Biochemist: The target is a polyketide cyclase / dehydrase and lipid transport protein from Actinomycetes.

Target sequence: MPREVHVEETVEIAAPPPVVFATIIDVAAWGRFSPECTGATVLRDGSLAPGSRFSGHNRRGVRRWTTHCVVTELVPDTAFAFDSGAIGLPIASWSYRLEPVRDGRGTVVTEVWHDNRGALMRGIAVVVSGIADRATHNRAAMRVTLDRLKAHLETG

Starting minibinder: DDFDDVDPDDFDDLEFARIVADLLLDLIERGEAEDEEEVRRAANHVEDLIERAEEEGDYEELAEKMAIFRAFFRRRGFRRLFRRFLRRRGR

All structures and binding effects here are computed, not measured.

What does His45Asn/Phe69Tyr/Ala71Pro do to the binder?

Structural biologist: It comes out far behind the starting design, our template, in the prediction. In the template, His45 on helix 2 rests against target Ile87 and Gly88, while on helix 3 Phe69 meets target Ile87 and Ala71 grazes target Val127. The variant cannot be placed reliably on the target. Proline may disrupt helix 3, but the three effects cannot be separated.

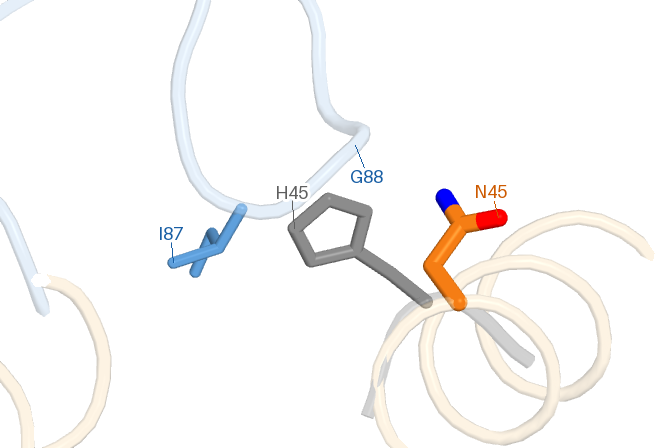
His45Asn, overlaid on the template's pose near target Ile87 and Gly88, with the old side chain gray, the new one orange and target residues blue. Here and below, any dashes link polar atoms that lie close in one sampled model; the text counts only contacts that most of the models share.

Biochemist: What about Glu64Ala?

Structural biologist: It is predicted to bind much more weakly. Glu64, on helix 3, hydrogen-bonds to target Thr66, and with alanine no dependable binding mode emerges. A methyl group cannot make that bond, so the glutamate probably helps anchor the helix.

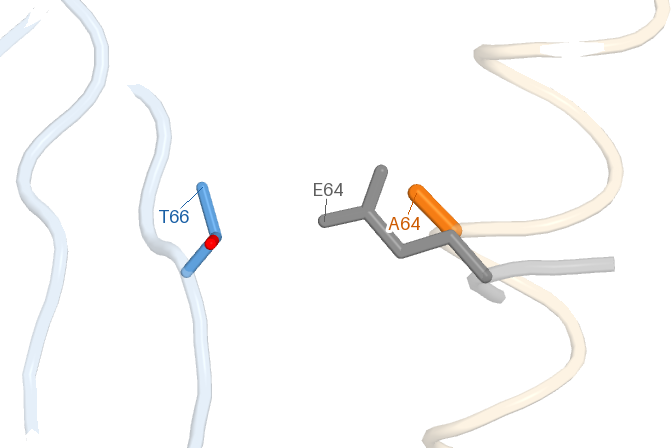
Glu64Ala beside target Thr66.

Biochemist: And Val39Ala/Ala43Arg/Ile68Val?

Structural biologist: That set is computed to be unfavorable. On helix 2, Val39 only brushes target Leu120 and Ala43 has no consistent partner; on helix 3, Ile68 sits against target Ile87. The variant's placement is uncertain. Shortening two hydrophobic side chains may loosen the packing, though the arginine could also contribute.

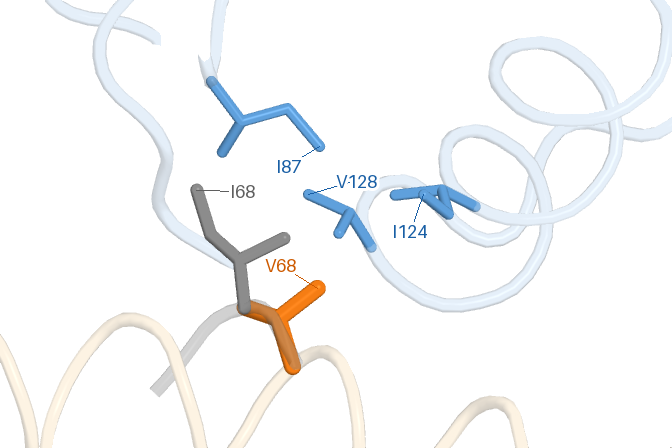
Ile68Val with target Ile87, Ile124 and Val128.

Biochemist: How does Phe72Ile fare?

Structural biologist: The modelled interface deteriorates. Phe72 reaches from helix 3 to cover Leu120, Gly123 and Ile124 on a target helix. Glycine leaves room for a flat ring, which the shorter, branched isoleucine may fill poorly, although the variant gives no trustworthy complex to inspect.

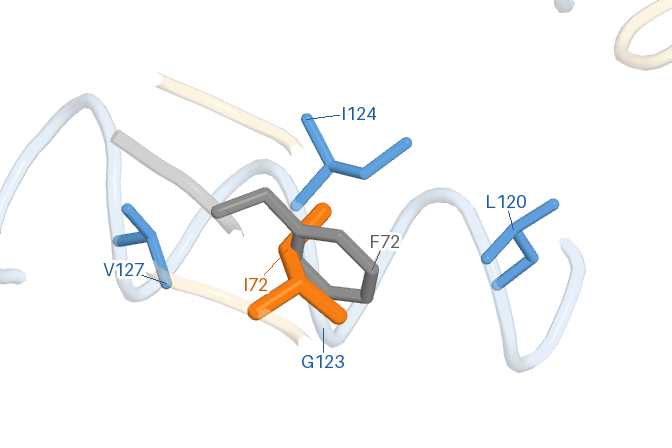
Phe72Ile with target Leu120, Gly123, Ile124 and Val127.

Biochemist: What happens with Ala42Tyr?

Structural biologist: It is computed to be strongly unfavorable. Ala42, on helix 2, tucks against target Leu89, whereas the tyrosine variant finds no convincing fit. The likely reason is that a space suited to a methyl group cannot hold a ring.

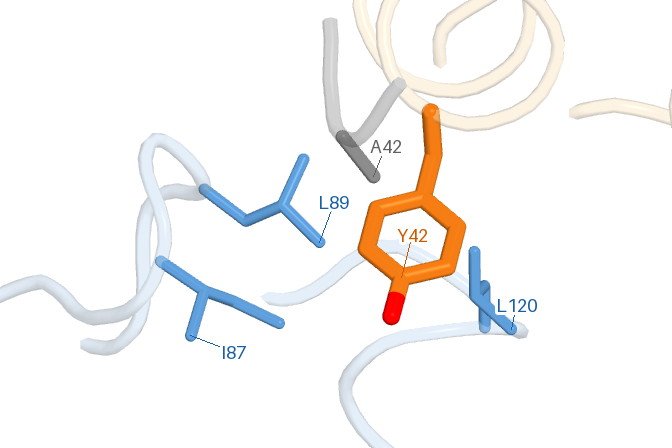
Ala42Tyr with target Ile87, Leu89 and Leu120.

Biochemist: And Glu34Gln/Glu38Pro/Phe69Tyr?

Structural biologist: That variant is predicted to bind far more weakly. Glu34, in a binder loop, grazes target Ala119, and Phe69 contacts target Ile87. Glu38, on helix 2, lies against target Leu89, Gly118 and Leu120 and hydrogen-bonds to the backbone of Ala119, Leu120 and Met121. Those three begin a target helix, where exposed amide groups suit a carboxylate. Proline cannot supply that cap, which may explain the loss, but no mutation is isolated and the new contacts are unresolved.

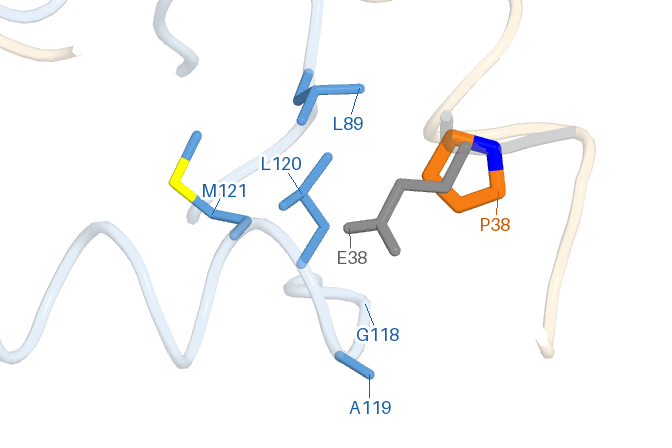
Glu38Pro, overlaid on the template's pose near target Leu89 and Gly118 through Met121.

Biochemist: What does Arg41Leu/His45Ser/Phe72Met give?

Structural biologist: It comes out behind in the prediction. Arg41, on helix 2, hydrogen-bonds to the backbone of target Gly88, His45 leans on the same loop, and Phe72 covers the target helix. Leucine's side chain cannot donate that bond, serine is small and methionine lacks a ring. With no well-defined complex, any of these could be responsible.

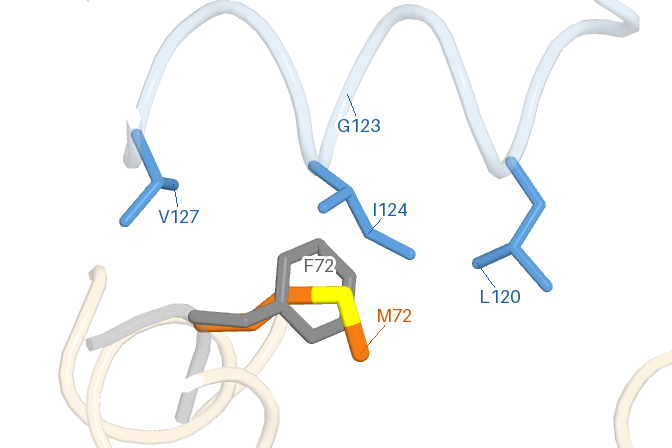
Phe72Met with target Leu120, Gly123, Ile124 and Val127.

Biochemist: How about Ile68Tyr?

Structural biologist: It is predicted to bind more weakly. The binder's Ile68 makes a hydrophobic contact with target Ile87, and tyrosine leaves the docking in doubt. Its bulk and polar tip may be hard to accommodate there.

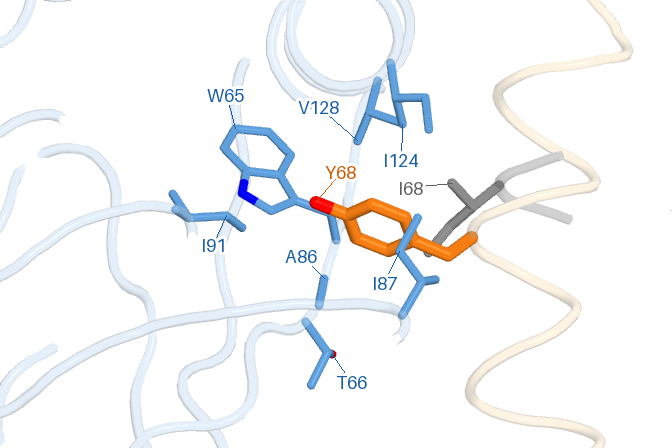
Ile68Tyr amid target Trp65, Thr66, Ala86, Ile87, Ile91, Ile124 and Val128.

Biochemist: And Glu38Ile/Ala71Ile/Phe72Val?

Structural biologist: The modelled interface deteriorates sharply. The binder gives up both the Glu38 cap and the Phe72 ring on the target helix, and adds bulk at position 71, near target Val127. The two losses are plausible causes, but the variant has no reliable orientation from which to judge.

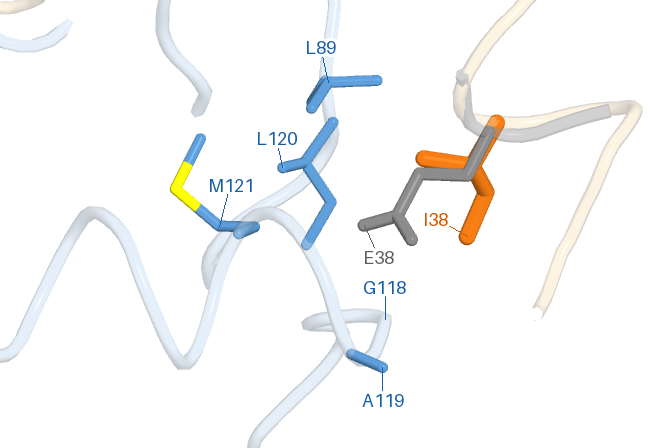
Glu38Ile, overlaid on the template's pose near target Leu89 and Gly118 through Met121.

Biochemist: What does Phe69Tyr do alone?

Structural biologist: It comes out far ahead in the prediction and becomes the template. Either ring rests on target Ile87, and elsewhere the binder's Lys65 loses its hydrogen bond to target His68, so the contacts do not explain the gain. The earlier variants containing this tyrosine presumably suffered from their other mutations.

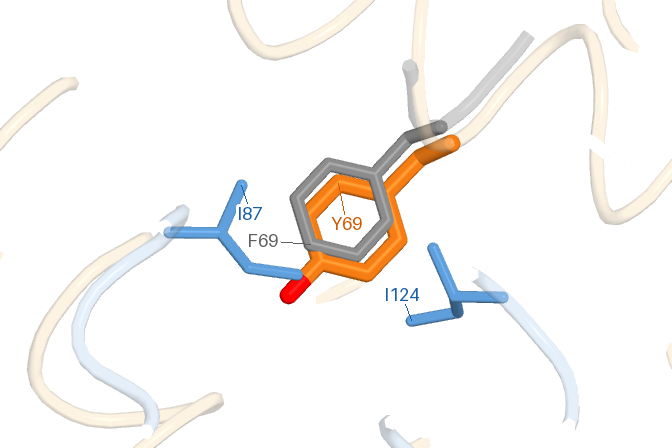
Phe69Tyr with target Ile87 and Ile124.

Biochemist: What about Lys65Gln?

Structural biologist: The modelled interface improves, and Gln65 joins Tyr69 in the template. On helix 3, Lys65 only skims target His68 and Ile87; glutamine settles against Ile87 and hydrogen-bonds to its backbone. A shorter, neutral amide may suit that loop better. Meanwhile, the binder's Phe72 trades target Leu120 for Val127, which Phe78 on binder helix 4 now also contacts.

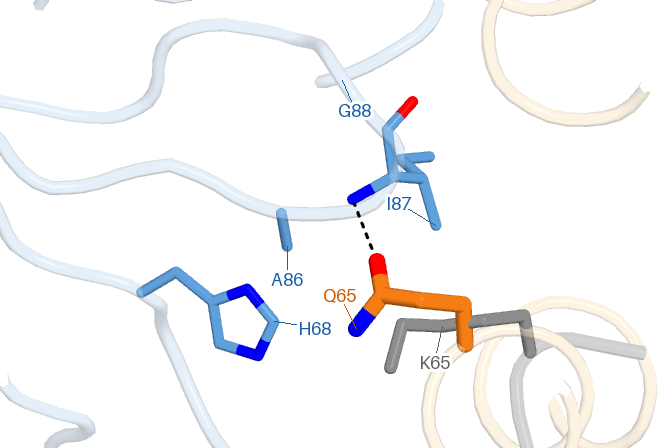
Lys65Gln with target His68, Ala86, Ile87 and Gly88.

Biochemist: And Ala71Thr?

Structural biologist: Predicted binding is about the same, so the template keeps alanine. Ala71 just reaches target Val127 and Val128, while threonine makes fuller contact with Val128. An added contact need not bring a net benefit.

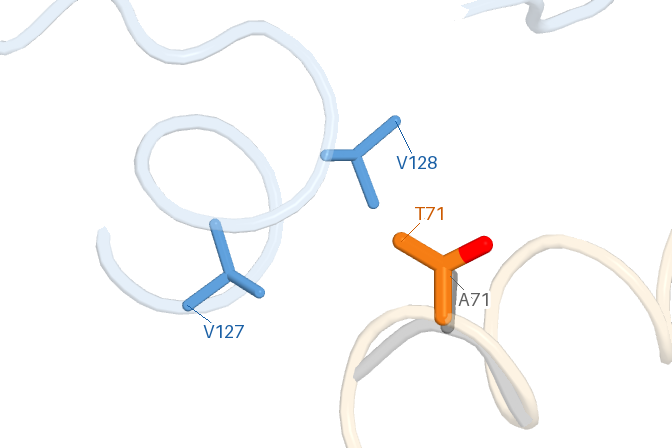
Ala71Thr beside target Val127 and Val128.

Biochemist: How does Val39Phe/Arg75Ala/Phe78Tyr fare?

Structural biologist: It is predicted to bind more tightly, and all three mutations enter the template. Phe39 presses against target Leu120, which valine hardly reaches. Arg75, in a binder loop, contacts target Val127 but lies near target Arg63; alanine gives up most of that contact and removes the like charge. Tyr78 meets Val127 as phenylalanine does. Better packing and less repulsion may both help, but neither is isolated.

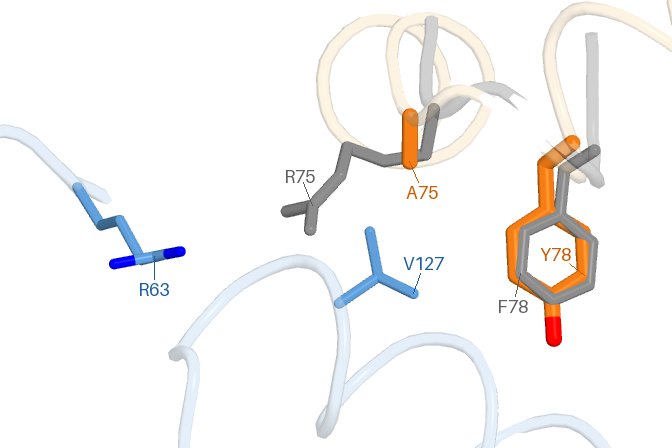
Arg75Ala and Phe78Tyr with target Arg63 and Val127.

Biochemist: What happens with Glu47Arg?

Structural biologist: The prediction is essentially unchanged, and the template stays. Neither side chain at this helix 2 position makes lasting contact with the target, which probably explains why reversing the charge matters so little.

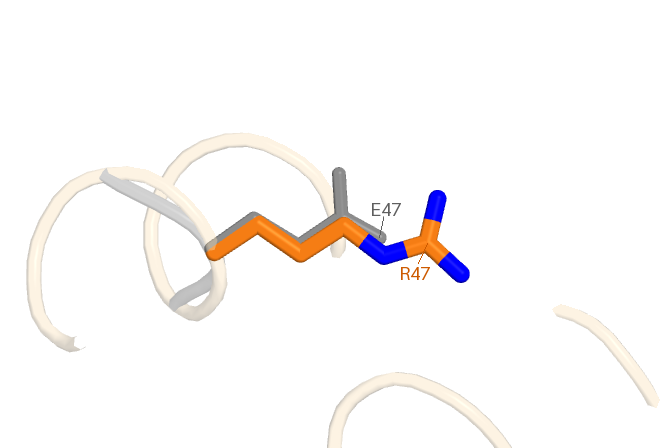
Glu47Arg, with no target residue near enough to draw.

Biochemist: And Glu38Val/Glu61Gln/Tyr69Phe?

Structural biologist: It is computed to be strongly unfavorable. Val38 still touches target Leu89 and Leu120, but loses Gly118 and the backbone hydrogen bonds that cap the target helix. Gln61, on helix 3, preserves glutamate's bond to target His68, and Phe69 stays on target Ile87. Losing the cap and undoing the favorable Phe69Tyr probably both cost something, in unknown shares.

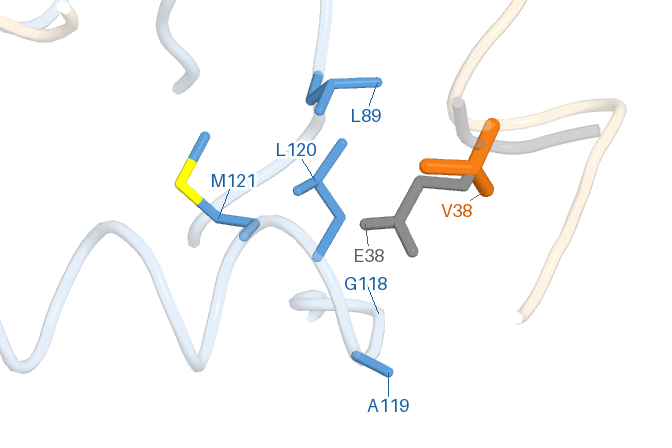
Glu38Val with target Leu89 and Gly118 through Met121.

Biochemist: What does Arg41Phe/Phe72Met/Ala75Leu give?

Structural biologist: The prediction puts it far behind. In the template, Arg41 bonds to the backbone of target Gly88 and lies along Leu89, Phe72 covers target Ile124 and Val127, and Ala75 grazes that valine. No credible arrangement emerges for the variant. Removing the arginine's bond and the ring at 72 could each hurt, and an effect of Leu75 cannot be excluded.

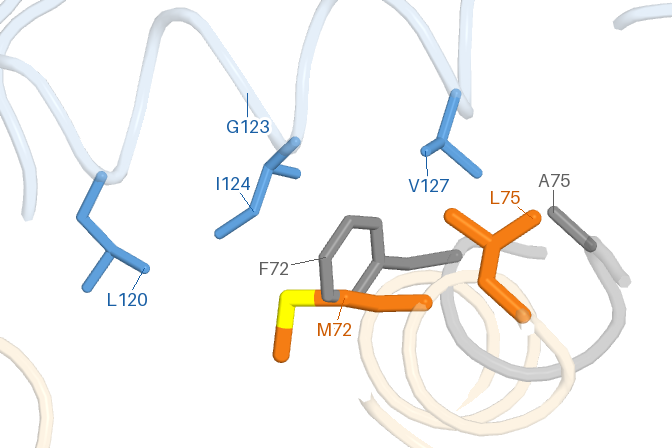
Phe72Met and Ala75Leu with target Leu120, Gly123, Ile124 and Val127.

Biochemist: How about Gln65Phe?

Structural biologist: It is predicted to bind more weakly, so glutamine stays. In this template, Gln65 hydrogen-bonds to target His68 and the backbone of Ile87. Phenylalanine instead lies against target His68, Ala86 and Ile87, while the binder's Phe72 and Ala75 gain packing with target Gly123 and Val127, respectively. The extra packing apparently does not repay the lost hydrogen bonds.

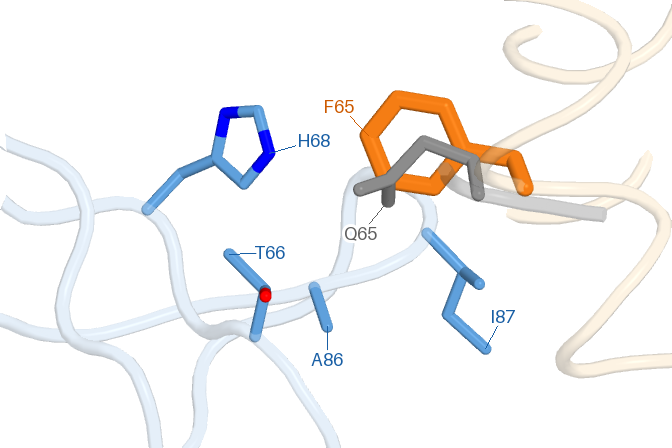
Gln65Phe with target Thr66, His68, Ala86 and Ile87.

Biochemist: Which design is best overall?

Structural biologist: The one carrying Val39Phe/Lys65Gln/Phe69Tyr/Arg75Ala/Phe78Tyr. It comes out far ahead of the start in the prediction, with a confidently modelled interface.

Its sequence: DDFDDVDPDDFDDLEFARIVADLLLDLIERGEAEDEEEFRRAANHVEDLIERAEEEGDYEELAEQMAIYRAFFRARGYRRLFRRFLRRRGR

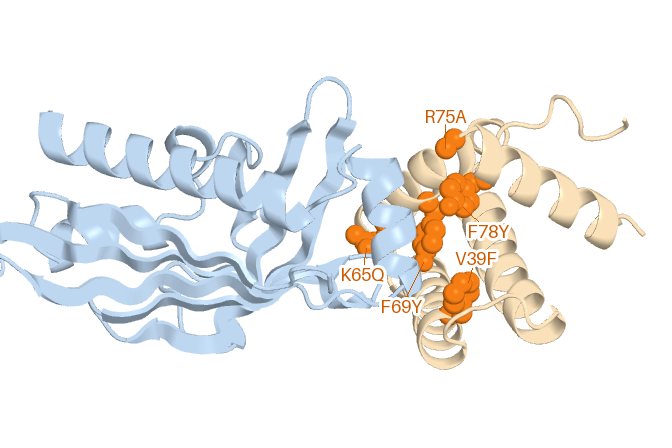
The whole final complex, with the target pale blue, the binder pale orange and side chains that differ from the start as orange spheres.

Biochemist: What does this target want from a binder?

Structural biologist: The predictions favor hydrophobic packing on the target's Ile87 to Leu89 stretch and its Leu120 to Val127 helical surface, supported by well-placed hydrogen bonds.

On binder helix 2, they favor glutamate at 38 to cap the target helix, a small residue at 42, and Arg41 and His45 to bond to the target loop's backbone, though 38, 41 and 45 change only in combinations. On helix 3, tyrosine at 69 gives the clearest gain, with isoleucine at 68 and phenylalanine at 72 completing the packing. Glutamate at 64 and glutamine at 65 suit the polar patch around target Thr66 and His68, where the binder's Glu61 also bonds. The binder's Phe39, Ala75 and Tyr78 are favored as a group.

The predictions argue against tyrosine's bulk at binder positions 42 and 68, losing the ring at 72, and swapping hydrogen-bonding side chains for hydrophobic ones at 64, 65 and probably 38 and 41. More tentatively, they discourage proline in the interface helices and positive charge near target Arg63.